# Shaping a minibinder for a peroxiredoxin

The target is a thioredoxin-dependent peroxiredoxin from Gammaproteobacteria.

Target sequence: MRRLLTLIALCFATASAWAAGPNVGDQAPDFHLQDQKGDWHTLETHKGQWLVLYFYPKDFTAGCTTEVCTYRDDTAKLHKAGAVVLGVSLDDVKSHKEFAEKYHVPFPLLSDADSAVAVKYDVLTTTPTGQKYARRETFLVDPSGKIVKVYKDVDPEKNSGQVLADIASLKKGA

Starting binder, a 74-residue minibinder: SDEEFRAKERMDALFLIVELEAARARLKRLLRESSSPADRRRIVRAYRRFVRLSKIQYVLAILEARREHRAAQQ

Co-folded model of the target and the binder:
């Protein structure tokens, strides 16, 4: 009886701890990652601005190339809206440098090589054969560091435009 | 090395599969959400275009990597 009630209480506690990743209204999880130039970025570095934090599976793949190029093409509009774009993948700094040079990426690509940030954002997954990668998900963070929108199942061709429109809408409601 | 090059080729192929599976899941969701035949045709055309472009880009990347690998062997 008491052992069964203890197990039920533990299941309830673990169920509460199973609330997936950061949600709208939460403070964005901290990070400390290098970009393709070796410069360090944190959440605090970017407070005071809208932050578009987009995760992607791997440099040089078709979807990731499409996504980085659409964000590149929208960079001026996003910057005018008061937003900074950061891309995050598990690739290393050298890979990001090569990727950014090839496609003329003007915003930071952050290296989460140990997957710690992907775990914090609940975007870490694996291929069928066990290789780790970050899902294609985007987090829109307001100037105070609060998550105001989460984009799951991202269409790499459309997400930058969706984010730009959402920033405009949210700024009007401010 | 030849082993590192072949491992990279396998990794690139694996991530092509990851991208195509994600695109197929997105297609299925968009079709469930659409009620218009014209919208469904548009959704399918966009999906087919994405798959075609992804495969072409993968092949071009592989050919470029193979040229670079052969040059490094000399």
């Amino acid at each position: 009886m008491r052992r069964l009630l203890t197990l039920i209480a533990l299941c309830f506690a673990t169920a509460s701890a199973w609330a997936a990743g950061p949600n709208v209204g939460d403070q964005a999880p901290d990070f400390h990652l290098q970009d393709q130039k070796g410069d360090w970025h944190t959440l605090e570095t970017h407070k005071g601005q809208w932050l578009v934090l987009y995760f992607y599976p791997k440099d040089f793949t078709a979807g990731c190339t499409t996504e980085v190029c659409t964000y590149r093409d929208d960079t001026a509009k996003l910057h005018k809206a008061g937003a900074v774009v950061l891309g995050v993948s598990l690739d290393d700094v050298k890979s990001h440098k090569e990727f950014a040079e090839k496609y003329h990426v003007p915003f930071p690509l952050l290296s989460d090589a140990d997957s710690a940030v992907a775990v914090k954002y609940d975007v870490l997954t694996t291929t069928p054969t066990g290789q780790k990668y970050a899902r294609r998900e985007t987090f829109l963070v307001d100037p105070s560091g609060k998550i105001v929108k989460v984009y799951k199942d991202v269409d790499p061709e459309k997400n930058s435009g969706q984010v730009l429109a959402d920033i405009a809408s949210l700024k009007k409601g401010a | 090395s030849d082993e590192e090059f072949r491992a990279k080729e396998r990794m690139d192929a694996l991530f092509l599969i990851v991208e195509l599976e994600a695109a197929r899941a997105r297609l299925k969701r968009l079709l469930r959400e659409s009620s218009s035949p014209a919208d469904r045709r548009r959704i399918v055309r966009a999906y087919r275009r994405f798959v075609r472009l992804s495969k072409i880009q993968y092949v071009l990347a592989i050919l470029e990597a193979r040229r670079e690998h052969r040059a490094a062997q000399q």

All structures and outcomes described here come from computation, and none has been measured in an experiment.

## The binder's first helix

Trial 1 introduces p.Phe15Asn, which is predicted to underperform its parent, the starting design. The binder's Phe15 rests against the target's Pro57, Lys58, Thr61, Thr127 and Tyr133. Small, polar asparagine only grazes Lys58 and Thr61, and the binder docks differently, suggesting that the ring helps seat it.

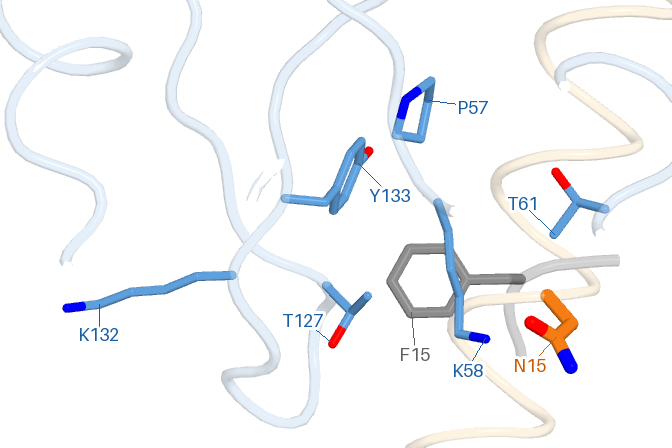
p.Phe15Asn near the target's Pro57, Lys58, Thr61 and Tyr133, with the old side chain gray, the new one orange and target residues blue. Here and below, any dashes link polar atoms that lie close in one sampled model; the text goes by what most predictions agree on, which may be fewer bonds.

In trial 2, the p.Ala7Arg and p.Arg26Lys variant loses much of its predicted affinity, and no reliable binding pose emerges. The binder's Ala7 has no lasting contact, whereas its Arg26 hydrogen-bonds to the target's Val154 backbone and leans on Asp155. Lysine keeps the charge but may lack the necessary geometry, though either mutation could be responsible.

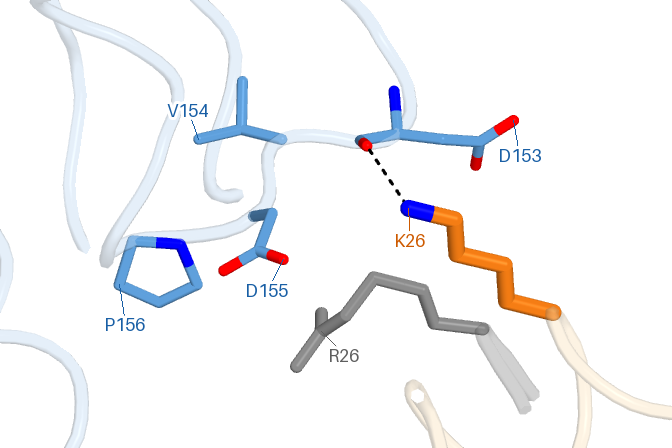
p.Arg26Lys beside the target's Asp153, Val154, Asp155 and Pro156.

Trial 3 combines p.Leu14Arg, p.Phe15Tyr, p.Arg29Gln and p.Gln57Val, yielding a far looser predicted binder with no dependable pose. In the parent, Leu14 and Phe15 share the target's Thr127, Arg29 pairs with the target's Asp153, and Gln57, on the second helix, hydrogen-bonds to the target's Thr65. With so much disturbed, the blame cannot be divided.

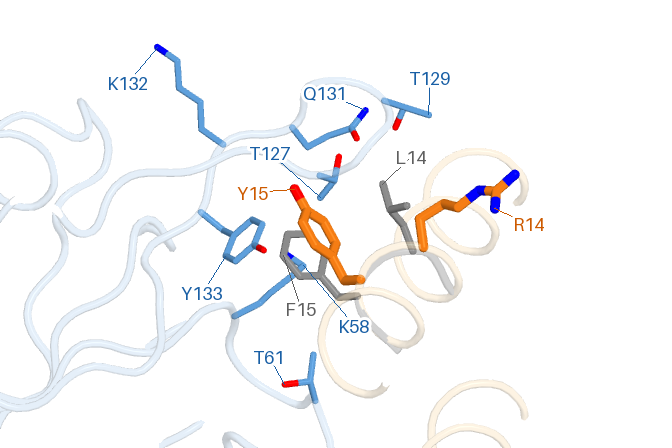
p.Phe15Tyr and p.Leu14Arg laid onto the parent's pose, near the target's Lys58, Thr61, Thr127 and Tyr133.

Consider p.Ala22Glu in trial 4: predicted affinity rises. Alanine only brushes the target's Asp153, but glutamate lies along the target's Arg136 and forms a salt bridge with it. The binder's Glu19, already paired with that arginine, also gains a hydrogen bond to the target's Ala62 backbone. A second acid seems to suit this positive spot, and the variant becomes the parent.

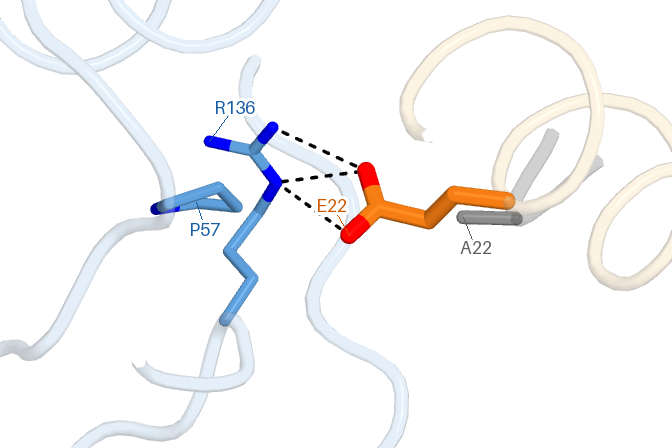
p.Ala22Glu with the target's Pro57 and Arg136.

Trial 5 looks at p.Phe15Leu, and the prediction is sharply reduced binding. The parent's ring spans the target's Pro57, Lys58, Thr127 and Tyr133; with leucine, no convincing pose appears. Since both leucine and asparagine fall short, the site probably needs the ring's size and flat shape, beyond mere hydrophobicity.

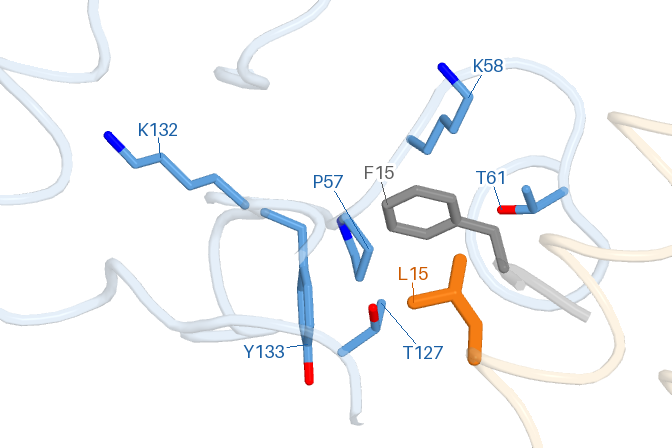
p.Phe15Leu among the target's Pro57, Lys58, Thr127 and Tyr133.

## The binder's second helix

In trial 6, the predicted outcome of p.Arg67Ala is essentially no change. Neither side chain keeps in contact with the target, so the lost charge probably has little to do with the interface. The parent retains Arg67.

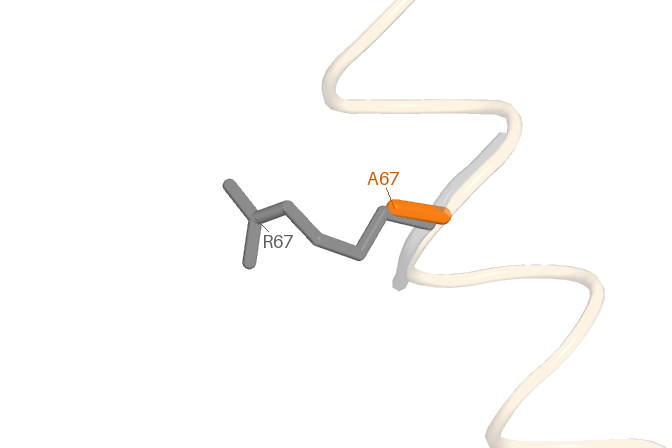
p.Arg67Ala, with no target residue close enough to draw.

Trial 7 makes p.Ser54Arg, which is predicted to fall far behind the parent and has no trustworthy pose. The binder's Ser54 just skims the target's Ala62. Such a light contact can still mark a tight space, and a long, charged arginine may not fit.

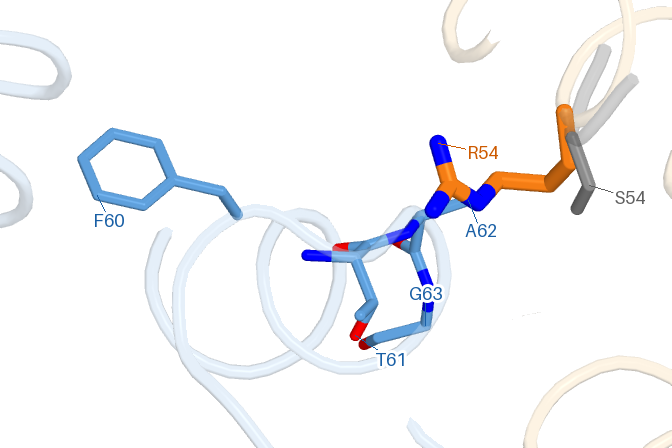
p.Ser54Arg laid onto the parent's pose, by the target's Phe60, Thr61, Ala62 and Gly63.

The p.Phe50Tyr variant of trial 8 roughly keeps its predicted affinity. Either ring sits against the target's Gly63, and the added hydroxyl finds no partner. The mutation is not carried forward.

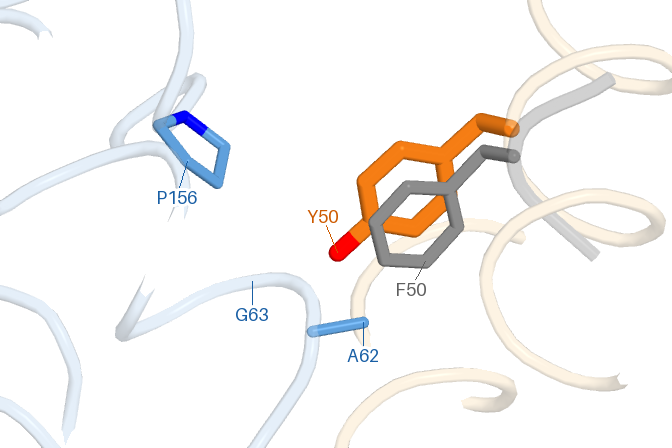
p.Phe50Tyr near the target's Ala62, Gly63 and Pro156.

Trial 9 applies p.Ala46Glu together with p.Phe50Tyr, yielding a tighter predicted binder. Where alanine had no stable contact, Glu46 forms a salt bridge with the target's Lys158, while the ring at binder position 50 trades the target's Gly63 for Pro156. Tyrosine alone was neutral, so the new charge pair is the likelier cause, although the two may cooperate. Both enter the parent.

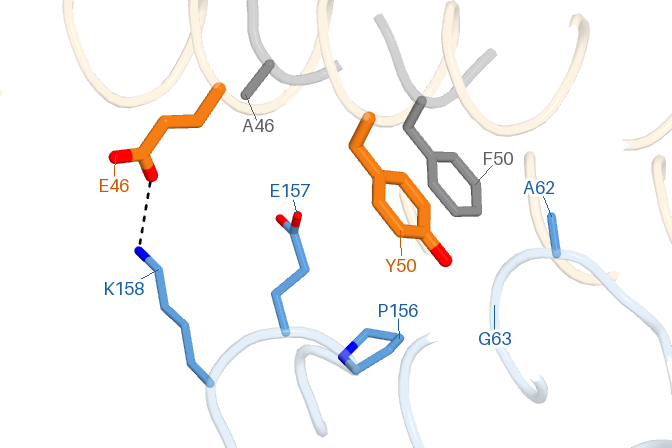
p.Phe50Tyr and p.Ala46Glu with the target's Gly63, Pro156, Glu157 and Lys158.

## Packing and polar contacts across both helices

Take p.Val18Ile with p.Glu22Ala in trial 10: predicted affinity is neither raised nor lowered appreciably. Isoleucine, like valine, nestles against the target's Thr127 and Tyr133. Alanine gives up the salt bridge to the target's Arg136, and the binder's Glu19 loses hydrogen bonds to the target's Thr61, Ala62 and Gly63. New contacts may compensate: the binder's Leu14 reaches the target's Pro128, and its Gln57 hydrogen-bonds to the target's Thr66. The parent stays as it is.

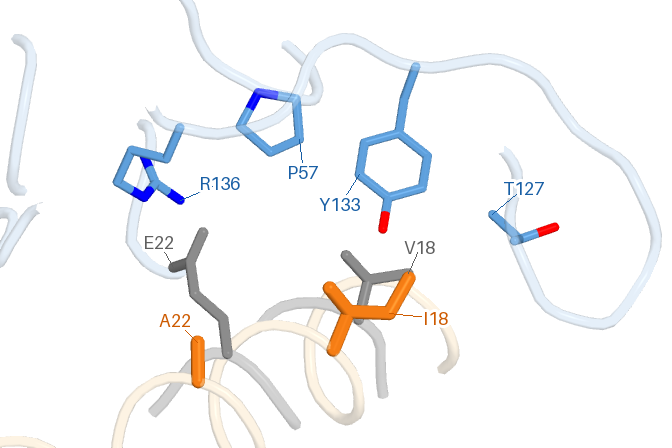
p.Val18Ile and p.Glu22Ala near the target's Thr127, Tyr133 and Arg136.

Trial 11 revisits p.Arg67Ala on the current parent, and it is predicted to do next to nothing to binding. This position on the second helix again makes no sustained contact, and the mutation is left behind.

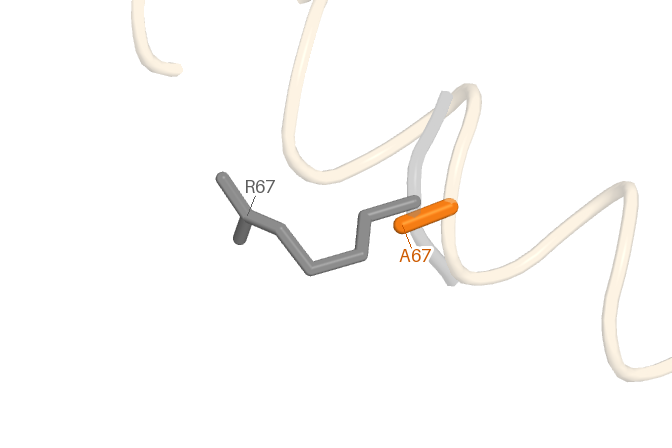
p.Arg67Ala, with no target residue within drawing range.

In trial 12, the predicted outcome of p.Phe15Val with p.Glu19Met is a large loss, without a credible pose. Valine is much smaller than the ring it replaces. Methionine cannot reproduce Glu19's salt bridge to the target's Arg136 or its hydrogen bonds to Thr61 and the backbone of Ala62, Gly63 and Cys64. Either loss might be enough.

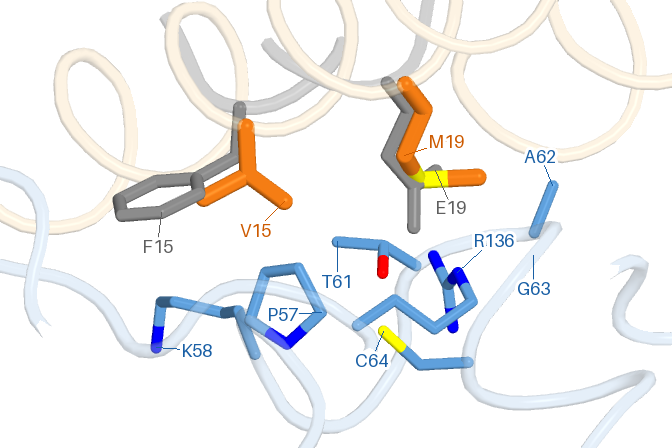
p.Glu19Met and p.Phe15Val with the target's Pro57, Thr61, Gly63, Cys64 and Arg136.

Trial 13 brings p.Met11Ile, p.Leu16Phe, p.Val18Ile and p.Gln57Leu, a set predicted to outperform the parent. Ile11 keeps methionine's contact with the target's Gln131 but drops Lys58, and binder position 16 stays off the target. Ile18 still meets the target's Thr127 and Tyr133, and Leu57 takes over glutamine's place against the target's Ala62. These contacts do not explain the gain; snugger nonpolar packing is possible, but no single mutation can be credited. All four are carried forward.

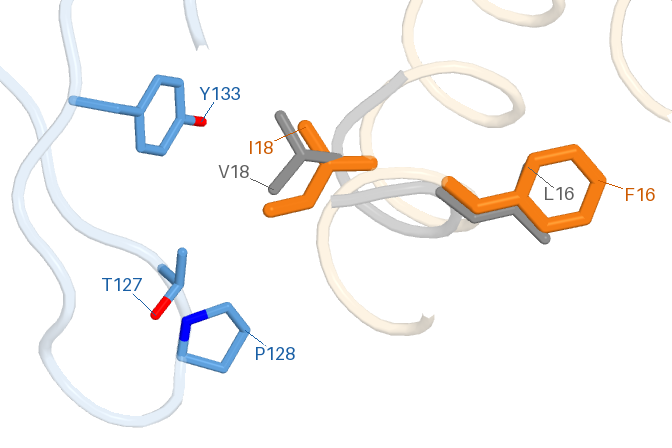
p.Val18Ile and p.Leu16Phe, shown with the target's Thr127, Pro128 and Tyr133.

The trial 14 variant, with p.Phe15Glu, p.Glu19Arg, p.Leu57Met and p.Tyr58Phe, loses a great deal of predicted affinity. The binder shifts pose, and Glu15 leaves the ring's site to hydrogen-bond with the target's Ala62 and Gly63 backbone, near where Glu19 used to bind. Arg19 holds on to nothing, and binder positions 57 and 58 lose touch with the target's Ala62. The relocated acid appears unable to make up for all this.

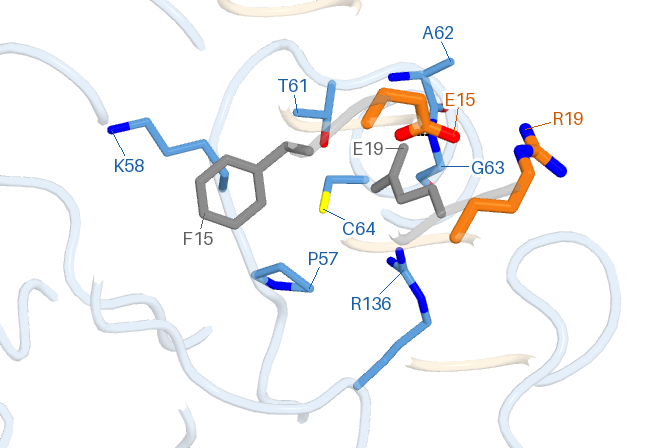
p.Phe15Glu and p.Glu19Arg around the target's Thr61, Ala62, Gly63 and Arg136.

## Charged side chains on both helices

Trial 15 applies p.Glu19Arg alone, yielding a much looser predicted binder with no reliable pose. Glutamate hydrogen-bonds to the target's Thr61 and the Gly63 and Cys64 backbone while pairing with Arg136. Arginine cannot accept hydrogen bonds as a carboxylate does, and would probably repel the target's arginine. A need for an acid here also fits the methionine variant.

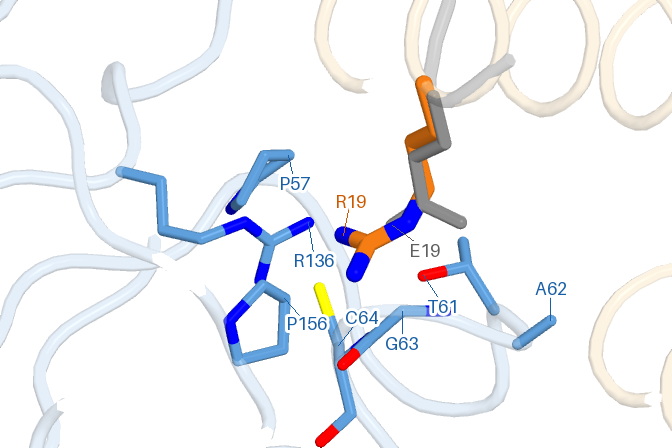
p.Glu19Arg laid onto the parent's pose, near the target's Thr61, Gly63, Cys64 and Arg136.

Consider p.Glu64Pro in trial 16: predicted affinity falls. The binder's Glu64 forms a salt bridge with the target's Lys102, and proline offers no replacement contact. It also lacks a backbone NH and may distort the second helix, so the cost could be structural as well as electrostatic.

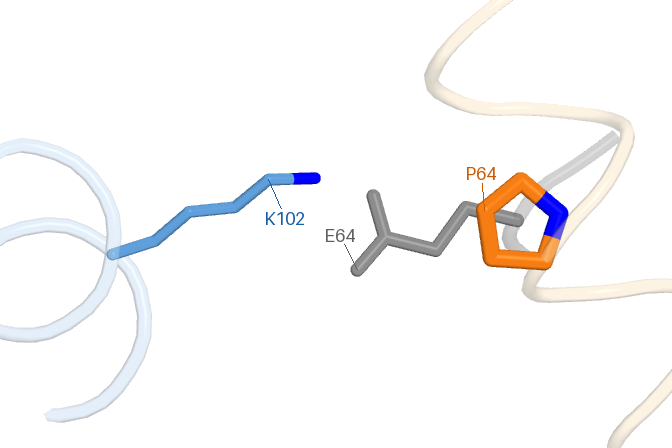
p.Glu64Pro opposite the target's Lys102.

Trial 17 looks at p.Glu22Met with p.Arg26Glu, which are predicted to reduce binding severely and leave no settled pose. Methionine forfeits the salt bridge to the target's Arg136. Glutamate replaces an arginine that lies along the target's Asp153, hydrogen-bonds to the Val154 backbone and pairs with Asp155. Trial 10 tolerated losing Glu22, so placing an acid beside these aspartates is the stronger suspect, though it is not tested alone.

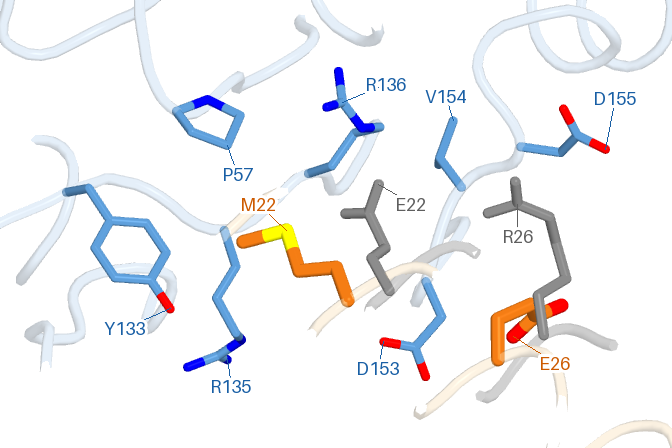
p.Arg26Glu and p.Glu22Met with the target's Arg136, Asp153, Val154 and Asp155.

## The whole interface

The best design comes from trial 13 and carries p.Met11Ile, p.Leu16Phe, p.Val18Ile, p.Ala22Glu, p.Ala46Glu, p.Phe50Tyr and p.Gln57Leu. It is predicted to bind far better than the starting design, with a confidently modelled interface.

Final sequence: SDEEFRAKERIDALFFIIELEEARARLKRLLRESSSPADRRRIVREYRRYVRLSKILYVLAILEARREHRAAQQ

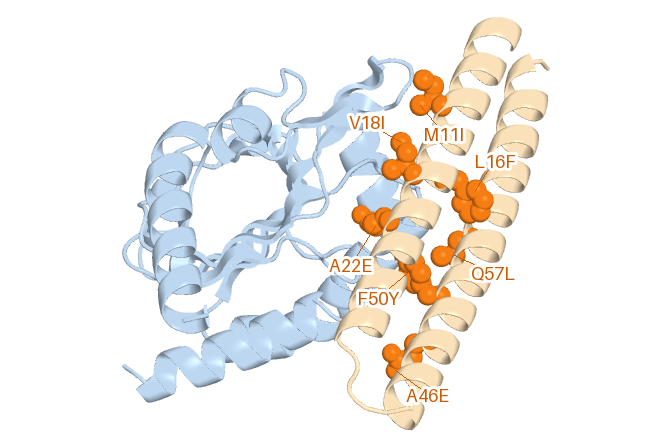
The final complex, with the target pale blue, the binder pale orange and side chains that differ from the start as orange spheres.

The predictions favor two anchors on the binder's first helix: phenylalanine at 15, covering the target's Pro57, Lys58, Thr127 and Tyr133, and glutamate at 19, engaging the target's Thr61, Gly63, Cys64 and Arg136. Around them, they are consistent with aliphatic side chains at binder positions 11, 14, 18 and 57, an aromatic ring at 50 and a small residue at 54.

Elsewhere, the predictions favor complementary charges. The binder's Glu22, Glu46 and Glu64 meet the target's Arg136, Lys158 and Lys102 respectively, though Glu22 is dispensable in one combination. The binder's Arg26, Arg29 and Arg49 face the target's acidic Asp155, Asp153 and Glu157, with less direct evidence for their individual worth. The changes to avoid are shrinking the ring at binder position 15, reversing the charge at 19 or probably 26, putting arginine in the space at 54, and placing proline at 64.